Scientist: The target is a nucleotide-binding universal stress protein of the UspA family, from Pseudomonadota. Its sequence is: MYNKILIASALNQGFSDRALAAAKLLVSENGKIIVAHVIEPVNNVVQSFVSKDVESKAYEKIKDLMAERCHDEAVESEILHGQAGREISKYANKIEADCIIIGSHKPGLEDFFLGSTSARVVRYSKCSVHVLR

The starting antibody Fv, with heavy chain (HC) and light chain (LC), is: VH: DVQLQESGPSLVKPSQTLSLTCSVTGDSVSSRGWSWIRKFPGNRLEYMGYVAFSGNTYYNPSLKSRISITRDTSKNQYYLDLNSVTTEDTATYYCANKFLSYWGQGTLVTVSA VL: DIVLTQSPATLSVTPGNSVSLSCRASQSVSNYLHWYQQKSHESPRLLIKYASKLQSGIPSRFSGSGSGTDFTLSINSVETEDFGMYFCQQSYGWNYTFGGGTKLEIK

Predicted starting complex, target first:
């Protein structure tokens, strides 16, 4: 049983449901589950074509999607900014999570290889990592 | 145990801003989400919104243009500001944790000329 | 918004008898439905969470059932301290809504 589980969410509904189900089985009775999504920066060329109004609406949509995952009292959400693997590992250490739940791959990768995000989290995290396939 | 207590004026004039404080003891205001709820005459409860663990705010659409919820970790308090009040905003205001398992005692705010 | 309709609006009961209060949602809320009691001059008090889970410190004569759209709060052998208002509340969406309440009063 874990006291604080961090879920790295890509906002995929199927993964989010499986990850929450796994976290609920693994979390202690008084434990916490934090669902985190990392917003990665777009390149400067793309940024110059995106209005601030479009960015604000996209951020608000992400806020709403994250809030919709927090039905249960033990579940909280967080939005991070930066490189996904780095930010998840750094945040896990900051909040002293004892378990991280992540997906096994990026879209389009073969089943035998971890995506760069999950590989970085496994390498740099000091706590247990649960990789969902 | 978490304890919550509302404070602020009991009388506010129309068109002014209603400002309330919730003092939190037994937990850090930054460690979880915190809500404001109000009860109108006639026993109708309305969820006003919350500030999440992350600091993100979520407001009832009916209040979105008028409401602000903020927090101050150094004082262990969070706040409600409701702009441009009318007599229809007369209610008992409650602070609570996000999931509404701990409630303050409530404070009656009357909006009257 | 998800509308919660409570019935009856008022329920008169003699202490010792059992009662059931109804809450109906305008769309499915799964089991994310909670029950509160509010006595005169007090704050709401959580009784039942997630449709059927009794909150710590609440007497076992209170129970909850239902899922989806239809929910029931049951009080076995009503005591004089149970009179007051009862509200249901959904947390299926982050914008919580409450039912209109049922007043439980002495017959």
């Amino acid at each position: 049983m874990y006291n604080k589980i961090l879920i790295a969410s890509a906002l995929n509904q199927g993964f989010s449901d499986r990850a929450l189900a796994a976290a609920k089985l693994l979390v202690s009775e008084n434990g916490k589950i934090i669902v985190a999504h990392v917003i990665e920066p777009v390149n400067n060329v793309v940024q110059s074509f995106v209005s601030k109004d479009v960015e604000s609406k996209a951020y608000e949509k992400i806020k709403d999607l994250m809030a919709e995952r927090c039905h249960d009292e033990a579940v909280e959400s967080e939005i991070l900014h930066g490189q996904a693997g780095r930010e998840i590992s750094k945040y896990a250490n900051k909040i002293e999570a004892d378990c991280i739940i992540i997906g096994s791959h990026k879209p389009g990768l073969e089943d035998f290889f971890l995506g760069s995000t999950s590989a970085r989290v496994v390498r740099y995290s000091k706590c247990s990592v649960h990789v969902l396939r | 145990d978490v304890q919550l207590q509302e404070s602020g004026p009991s009388l506010v004039k129309p068109s002014q801003t209603l400002s309330l404080t919730c003092s939190v003891t037994g937990d850090s205001v930054s460690s979880r989400g915190w809500s404001w709820i109000r009860k109108f005459p006639g026993n109708r409860l309305e969820y006003m919104g919350y500030v999440a663990f992350s600091g993100n705010t979520y407001y009832n659409p009916s209040l979105k243009s008028r409401i602000s919820i903020t927090r101050d970790t150094s004082k262990n308090q969070y706040y409600l500001d409701l702009n441009s009040v009318t007599t229809e905003d007369t209610a008992t205001y409650y602070c609570a944790n996000k999931f509404l398992s701990y409630w303050g005692q409530g404070t009656l705010v009357t909006v009257s000329a | 918004d998800i509308v919660l309709t409570q019935s009856p609006a008022t329920l008169s009961v003699t202490p010792g008898n059992s009662v059931s209060l109804s809450c109906r949602a305008s769309q499915s809320v799964s089991n994310y439905l909670h029950w509160y009691q509010q006595k005169s001059h007090e704050s709401p008090r959580l009784l039942i969470k997630y449709a059927s889970k009794l909150q710590s410190g609440i007497p076992s004569r209170f129970s909850g059932s239902g899922s989806g759209t239809d929910f029931t709060l049951s009080i076995n052998s009503v005591e004089t301290e149970d009179f007051g208002m009862y509200f249901c509340q959904q947390s299926y969406g982050w914008n919580y809504t409450f039912g209109g309440g049922t007043k439980l009063e002495i017959k």

Where is the site?

Colleague: It spans a helix carrying target Lys63 to Glu68, a loop from Cys70 to Ala74, and neighbouring strands. Numbering runs sequentially along each chain. All structures and outcomes here are model predictions, untested by experiment.

Scientist: LC Ser91 grazes target His71. Would LC Ser91Trp be worth keeping?

Colleague: No, predicted binding declines. No reliable pose emerges, perhaps because the bulky indole crowds the target loop.

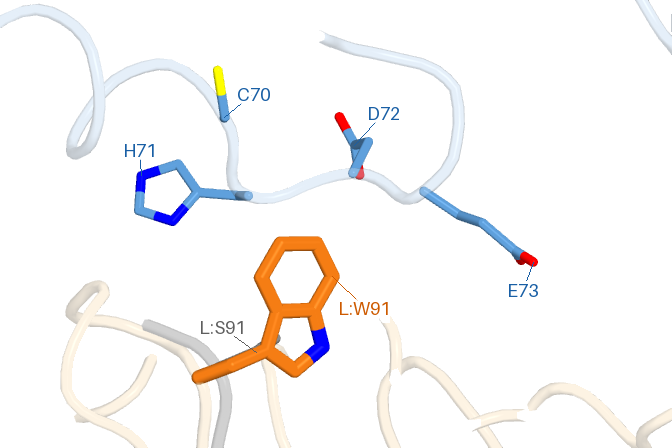
LC Ser91Trp near target Cys70 to Glu73, with the old side chain gray, the new orange and the target blue. Throughout, dashed lines are the polar contacts of just the one model drawn; the description keeps to bonds found in a majority of the models.

Scientist: HC Tyr58 lies against target Lys63 and Ala67, hydrogen-bonding to the Lys63 backbone. HC Ser101 brushes Glu73, whose backbone bonds to LC Tyr50. True or false: combining HC Tyr58Trp, HC Ser101Val and LC Tyr50Leu costs binding.

Colleague: True, a large loss is predicted, with no dependable pose. Removing the tyrosine hydroxyls may matter, but no change can be blamed individually.

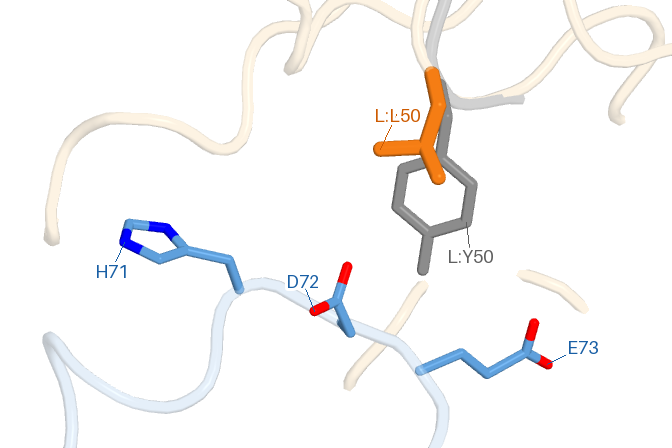
LC Tyr50Leu near target His71, Asp72 and Glu73.

Scientist: LC Gly93 has no steady target contact. Is LC Gly93Lys a stronger binder?

Colleague: Yes, it is predicted stronger and becomes the working design. The lysine rests against target Glu68, where a positive charge plausibly helps. HC Phe99 also gains contact with His71, although LC Lys49 loses its salt bridge to Glu73.

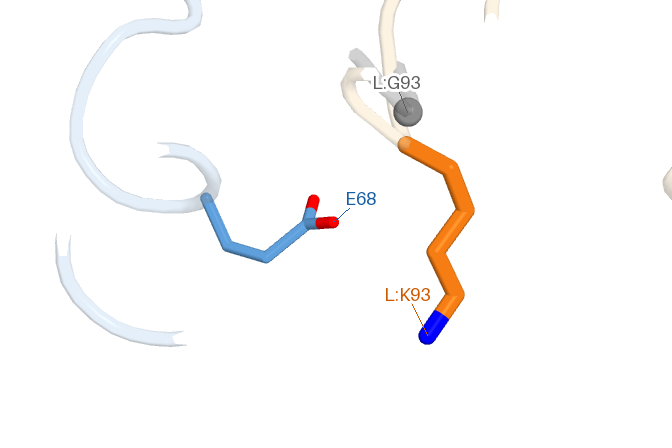
LC Gly93Lys beside target Glu68.

Scientist: LC Trp94 hydrogen-bonds to target Asp64 and covers Ala67. Imagine only LC Trp94Lys differs. How does affinity compare?

Colleague: Expected affinity is far lower, and the pose is uncertain. Despite the nearby acids, lysine probably cannot replace a broad ring lying on the helix.

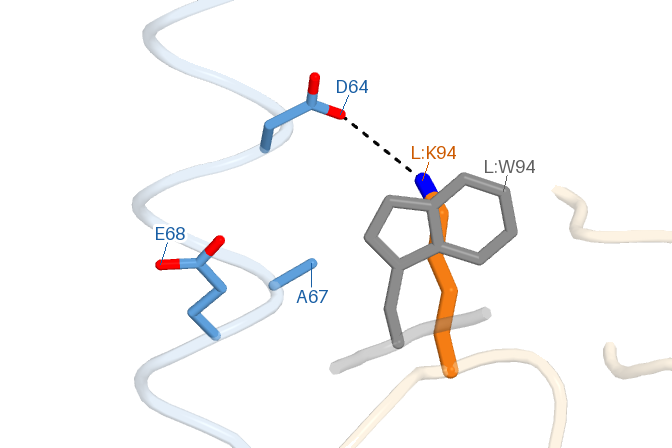
LC Trp94Lys near target Asp64, Ala67 and Glu68.

Scientist: HC Ser54 skims target Ser77 and Glu78, HC Asn56 skims Tyr59, Lys63 and Ile79, and LC Tyr32 leans on His71. Are HC Ser54Asn, HC Asn56Lys and LC Tyr32Arg together worth adopting?

Colleague: Not especially; predicted binding barely changes, so the working design stays. HC Asn54 bonds to the target Ser77 backbone, HC Lys56 forms a salt bridge with Glu78, and LC Arg32 bonds to His71. However, HC Tyr58 and Lys98 lose backbone bonds to the target, which may offset the gains.

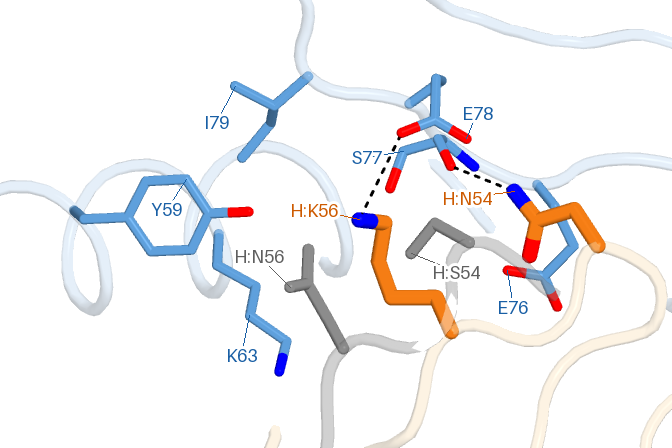
HC Ser54Asn and Asn56Lys near target Lys63, Ser77 and Glu78.

Scientist: HC Lys98 hydrogen-bonds to the target Cys70 backbone. True or false: HC Lys98Val sacrifices binding.

Colleague: True, modelled binding drops sharply, without a trustworthy pose. Valine lacks the reach and positive charge that probably suit this acidic surface.

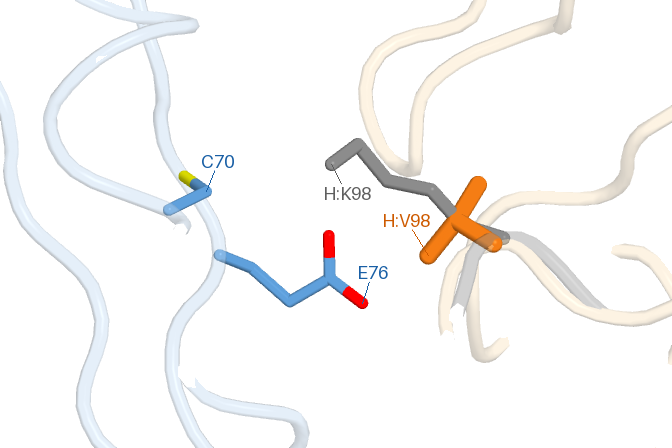
HC Lys98Val near target Cys70 and Glu76.

Scientist: HC Ala52 and LC Asn31 make no consistent contact, while HC Ser54 skims target Ser77 and Glu78. Do HC Ala52Gly, HC Ser54Thr and LC Asn31Lys give a stronger binder?

Colleague: Yes, stronger by prediction, and all three enter the working design. HC Thr54 nestles against target Ile34 and Glu76, with hydrogen bonds to Glu76 that include a backbone bond. HC Gly52 just reaches Glu76, and LC Lys31 has no steady contact. HC Phe53 gains Lys32 and Ala74, while HC Tyr58 and Lys98 lose their backbone bonds. A closer fit to the strands seems likely, but no single change earns the credit.

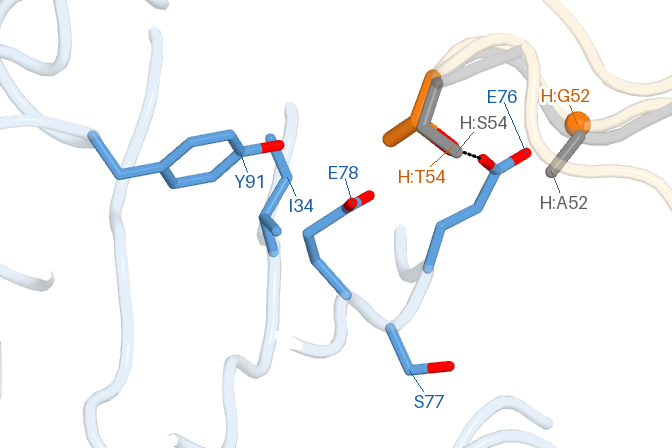
HC Ser54Thr and Ala52Gly near target Ile34 and Glu76 to Glu78.

Scientist: HC Gly33 lightly touches target Glu73 and Glu76, HC Phe99 covers His71 to Glu73, and LC Lys93 now forms a salt bridge with Glu68. Imagine HC Gly33His, HC Phe99Thr and LC Lys93Tyr together. What happens to affinity?

Colleague: Computed affinity is much lower. HC His33 bonds to the backbone of target Glu73 and Val75, but HC Thr99 retains only Glu73, and LC Tyr93 touches Glu68 without a salt bridge. Lost ring coverage and charge pairing may outweigh the new bonds, though the effects cannot be separated.

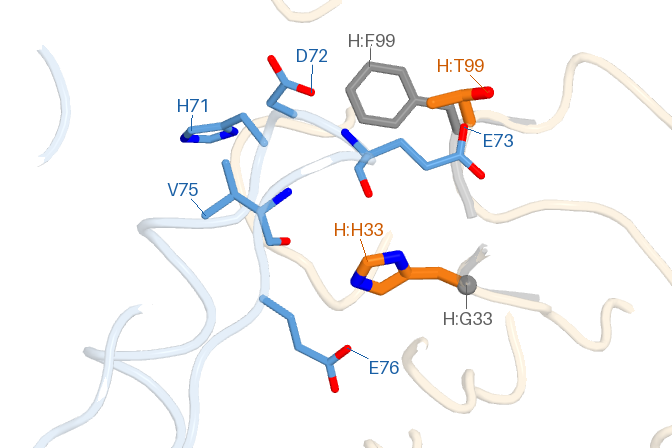
HC Gly33His and Phe99Thr near target His71 to Glu73, Val75 and Glu76.

Scientist: HC Thr57 makes a backbone hydrogen bond with target Lys63. Would HC Thr57Trp be worth keeping?

Colleague: No, binding is predicted to decline. The tryptophan finds no stable contact, and HC Phe53 and Thr54 lose their backbone bonds to target Glu76. Other contacts form, but the binder's loop probably sits less well.

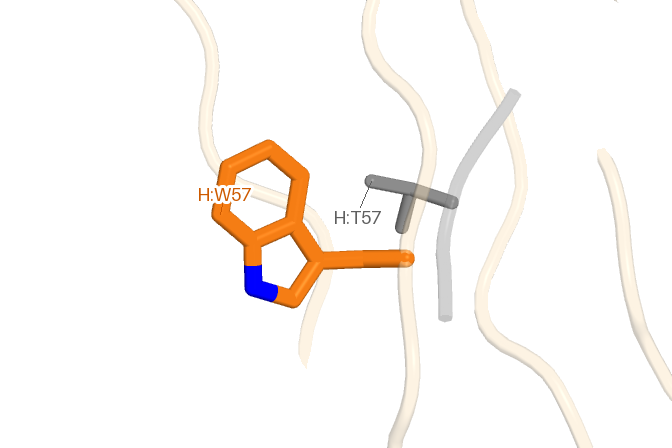
HC Thr57Trp, with no target residue close enough to be drawn.

Scientist: HC Phe99 sits on target His71, Asp72 and Glu73. True or false: HC Phe99Trp costs binding.

Colleague: True, the predicted loss is severe, and no convincing pose remains. The larger ring may not fit a space that suits phenylalanine.

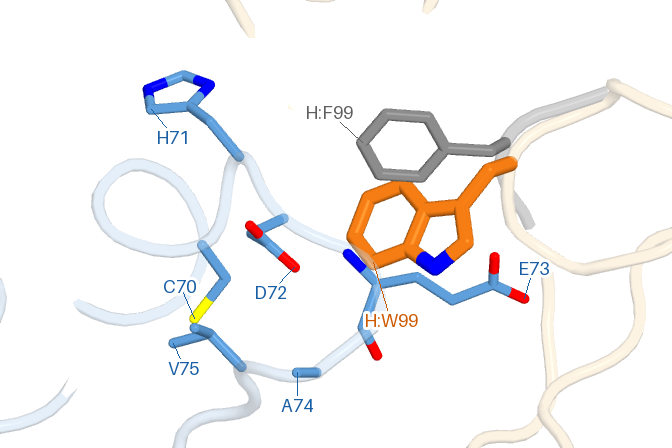
HC Phe99Trp near target Cys70 to Val75.

Scientist: HC Gly52 only just meets target Glu76. Is HC Gly52Arg stronger than the working design?

Colleague: No, it is modelled as far weaker, with no settled pose. Opposite charges look attractive, but there is probably room only for something small, like glycine or alanine.

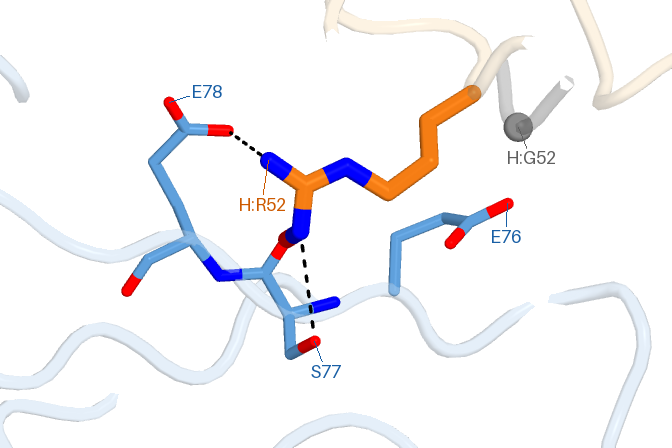
HC Gly52Arg near target Glu76, Ser77 and Glu78.

Scientist: LC Lys93 pairs with target Glu68. Imagine reverting it with LC Lys93Gly alone. How does affinity compare?

Colleague: Predicted affinity is lower. Glycine merely brushes target Asp64 and Ala67, the salt bridge disappears, and HC contacts around Glu76 rearrange. This supports a real contribution from the lysine in the model.

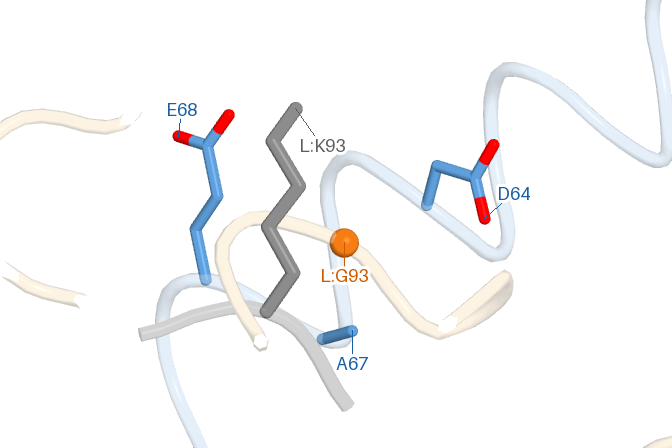
LC Lys93Gly near target Asp64, Ala67 and Glu68.

Scientist: HC Lys98 now only grazes target Cys70 and Val75. Is HC Lys98Leu worth adopting?

Colleague: No, expected binding falls steeply, and the pose is unreliable. Such faint contacts don't explain that. As with valine, losing positive charge near the target's acids may be responsible.

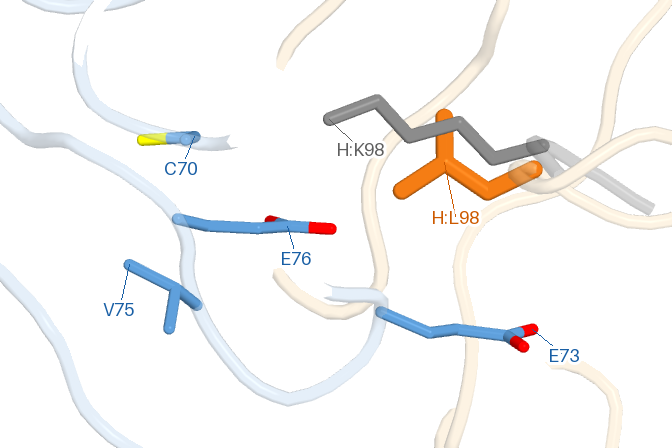
HC Lys98Leu near target Cys70, Glu73, Val75 and Glu76.

Scientist: Take that same lysine, grazing target Cys70 and Val75. True or false: HC Lys98Arg costs binding.

Colleague: False; it gains predicted binding and is carried forward. Arginine bonds to the backbone of target Cys70 and Val75 and forms a salt bridge with Glu76. Its guanidinium group keeps the charge and can probably span more partners than lysine.

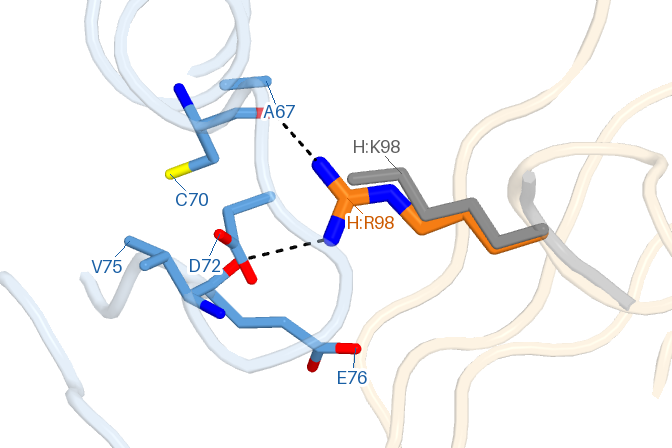
HC Lys98Arg near target Cys70, Val75 and Glu76.

Scientist: Which design is best overall?

Colleague: That one, predicted to bind far better than the start, with a confidently modelled interface. It carries HC Ala52Gly, Ser54Thr and Lys98Arg, plus LC Asn31Lys and Gly93Lys. Its sequence is: VH: DVQLQESGPSLVKPSQTLSLTCSVTGDSVSSRGWSWIRKFPGNRLEYMGYVGFTGNTYYNPSLKSRISITRDTSKNQYYLDLNSVTTEDTATYYCANRFLSYWGQGTLVTVSA VL: DIVLTQSPATLSVTPGNSVSLSCRASQSVSKYLHWYQQKSHESPRLLIKYASKLQSGIPSRFSGSGSGTDFTLSINSVETEDFGMYFCQQSYKWNYTFGGGTKLEIK

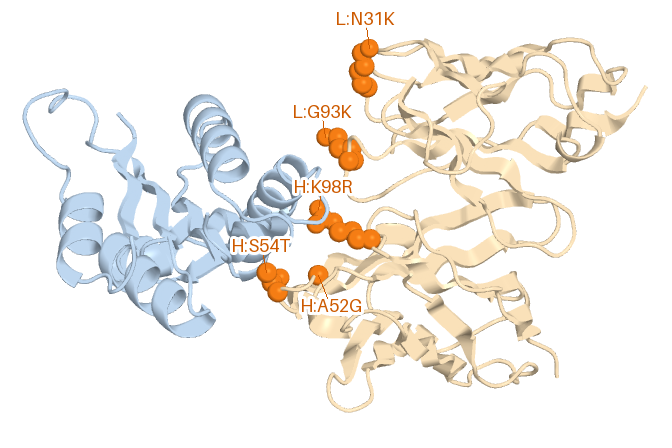
The final complex, with the target pale blue, the binder pale orange and side chains that differ from the start as orange spheres.

Scientist: So what does this target want from a binder?

Colleague: The predictions favor well-placed positive charges: HC Arg98 at target Glu76 and the nearby backbone, and LC Lys93 at Glu68. They favor keeping HC Phe99 over the His71 to Glu73 loop and LC Trp94 over Ala67. Along the target strands, HC Phe53 and Thr54 supply packing and hydrogen bonds beside a small HC residue 52, though their separate contributions are unresolved. HC Thr57 and Tyr58 hold the helix at Lys63.

They disfavor hydrophobic replacements at HC 98, tryptophan at LC 91, HC 57 or HC 99, and positive charge that crowds HC 52 or displaces the ring at LC 94. On this acidic site, charge appears to help only where the side chain also fits.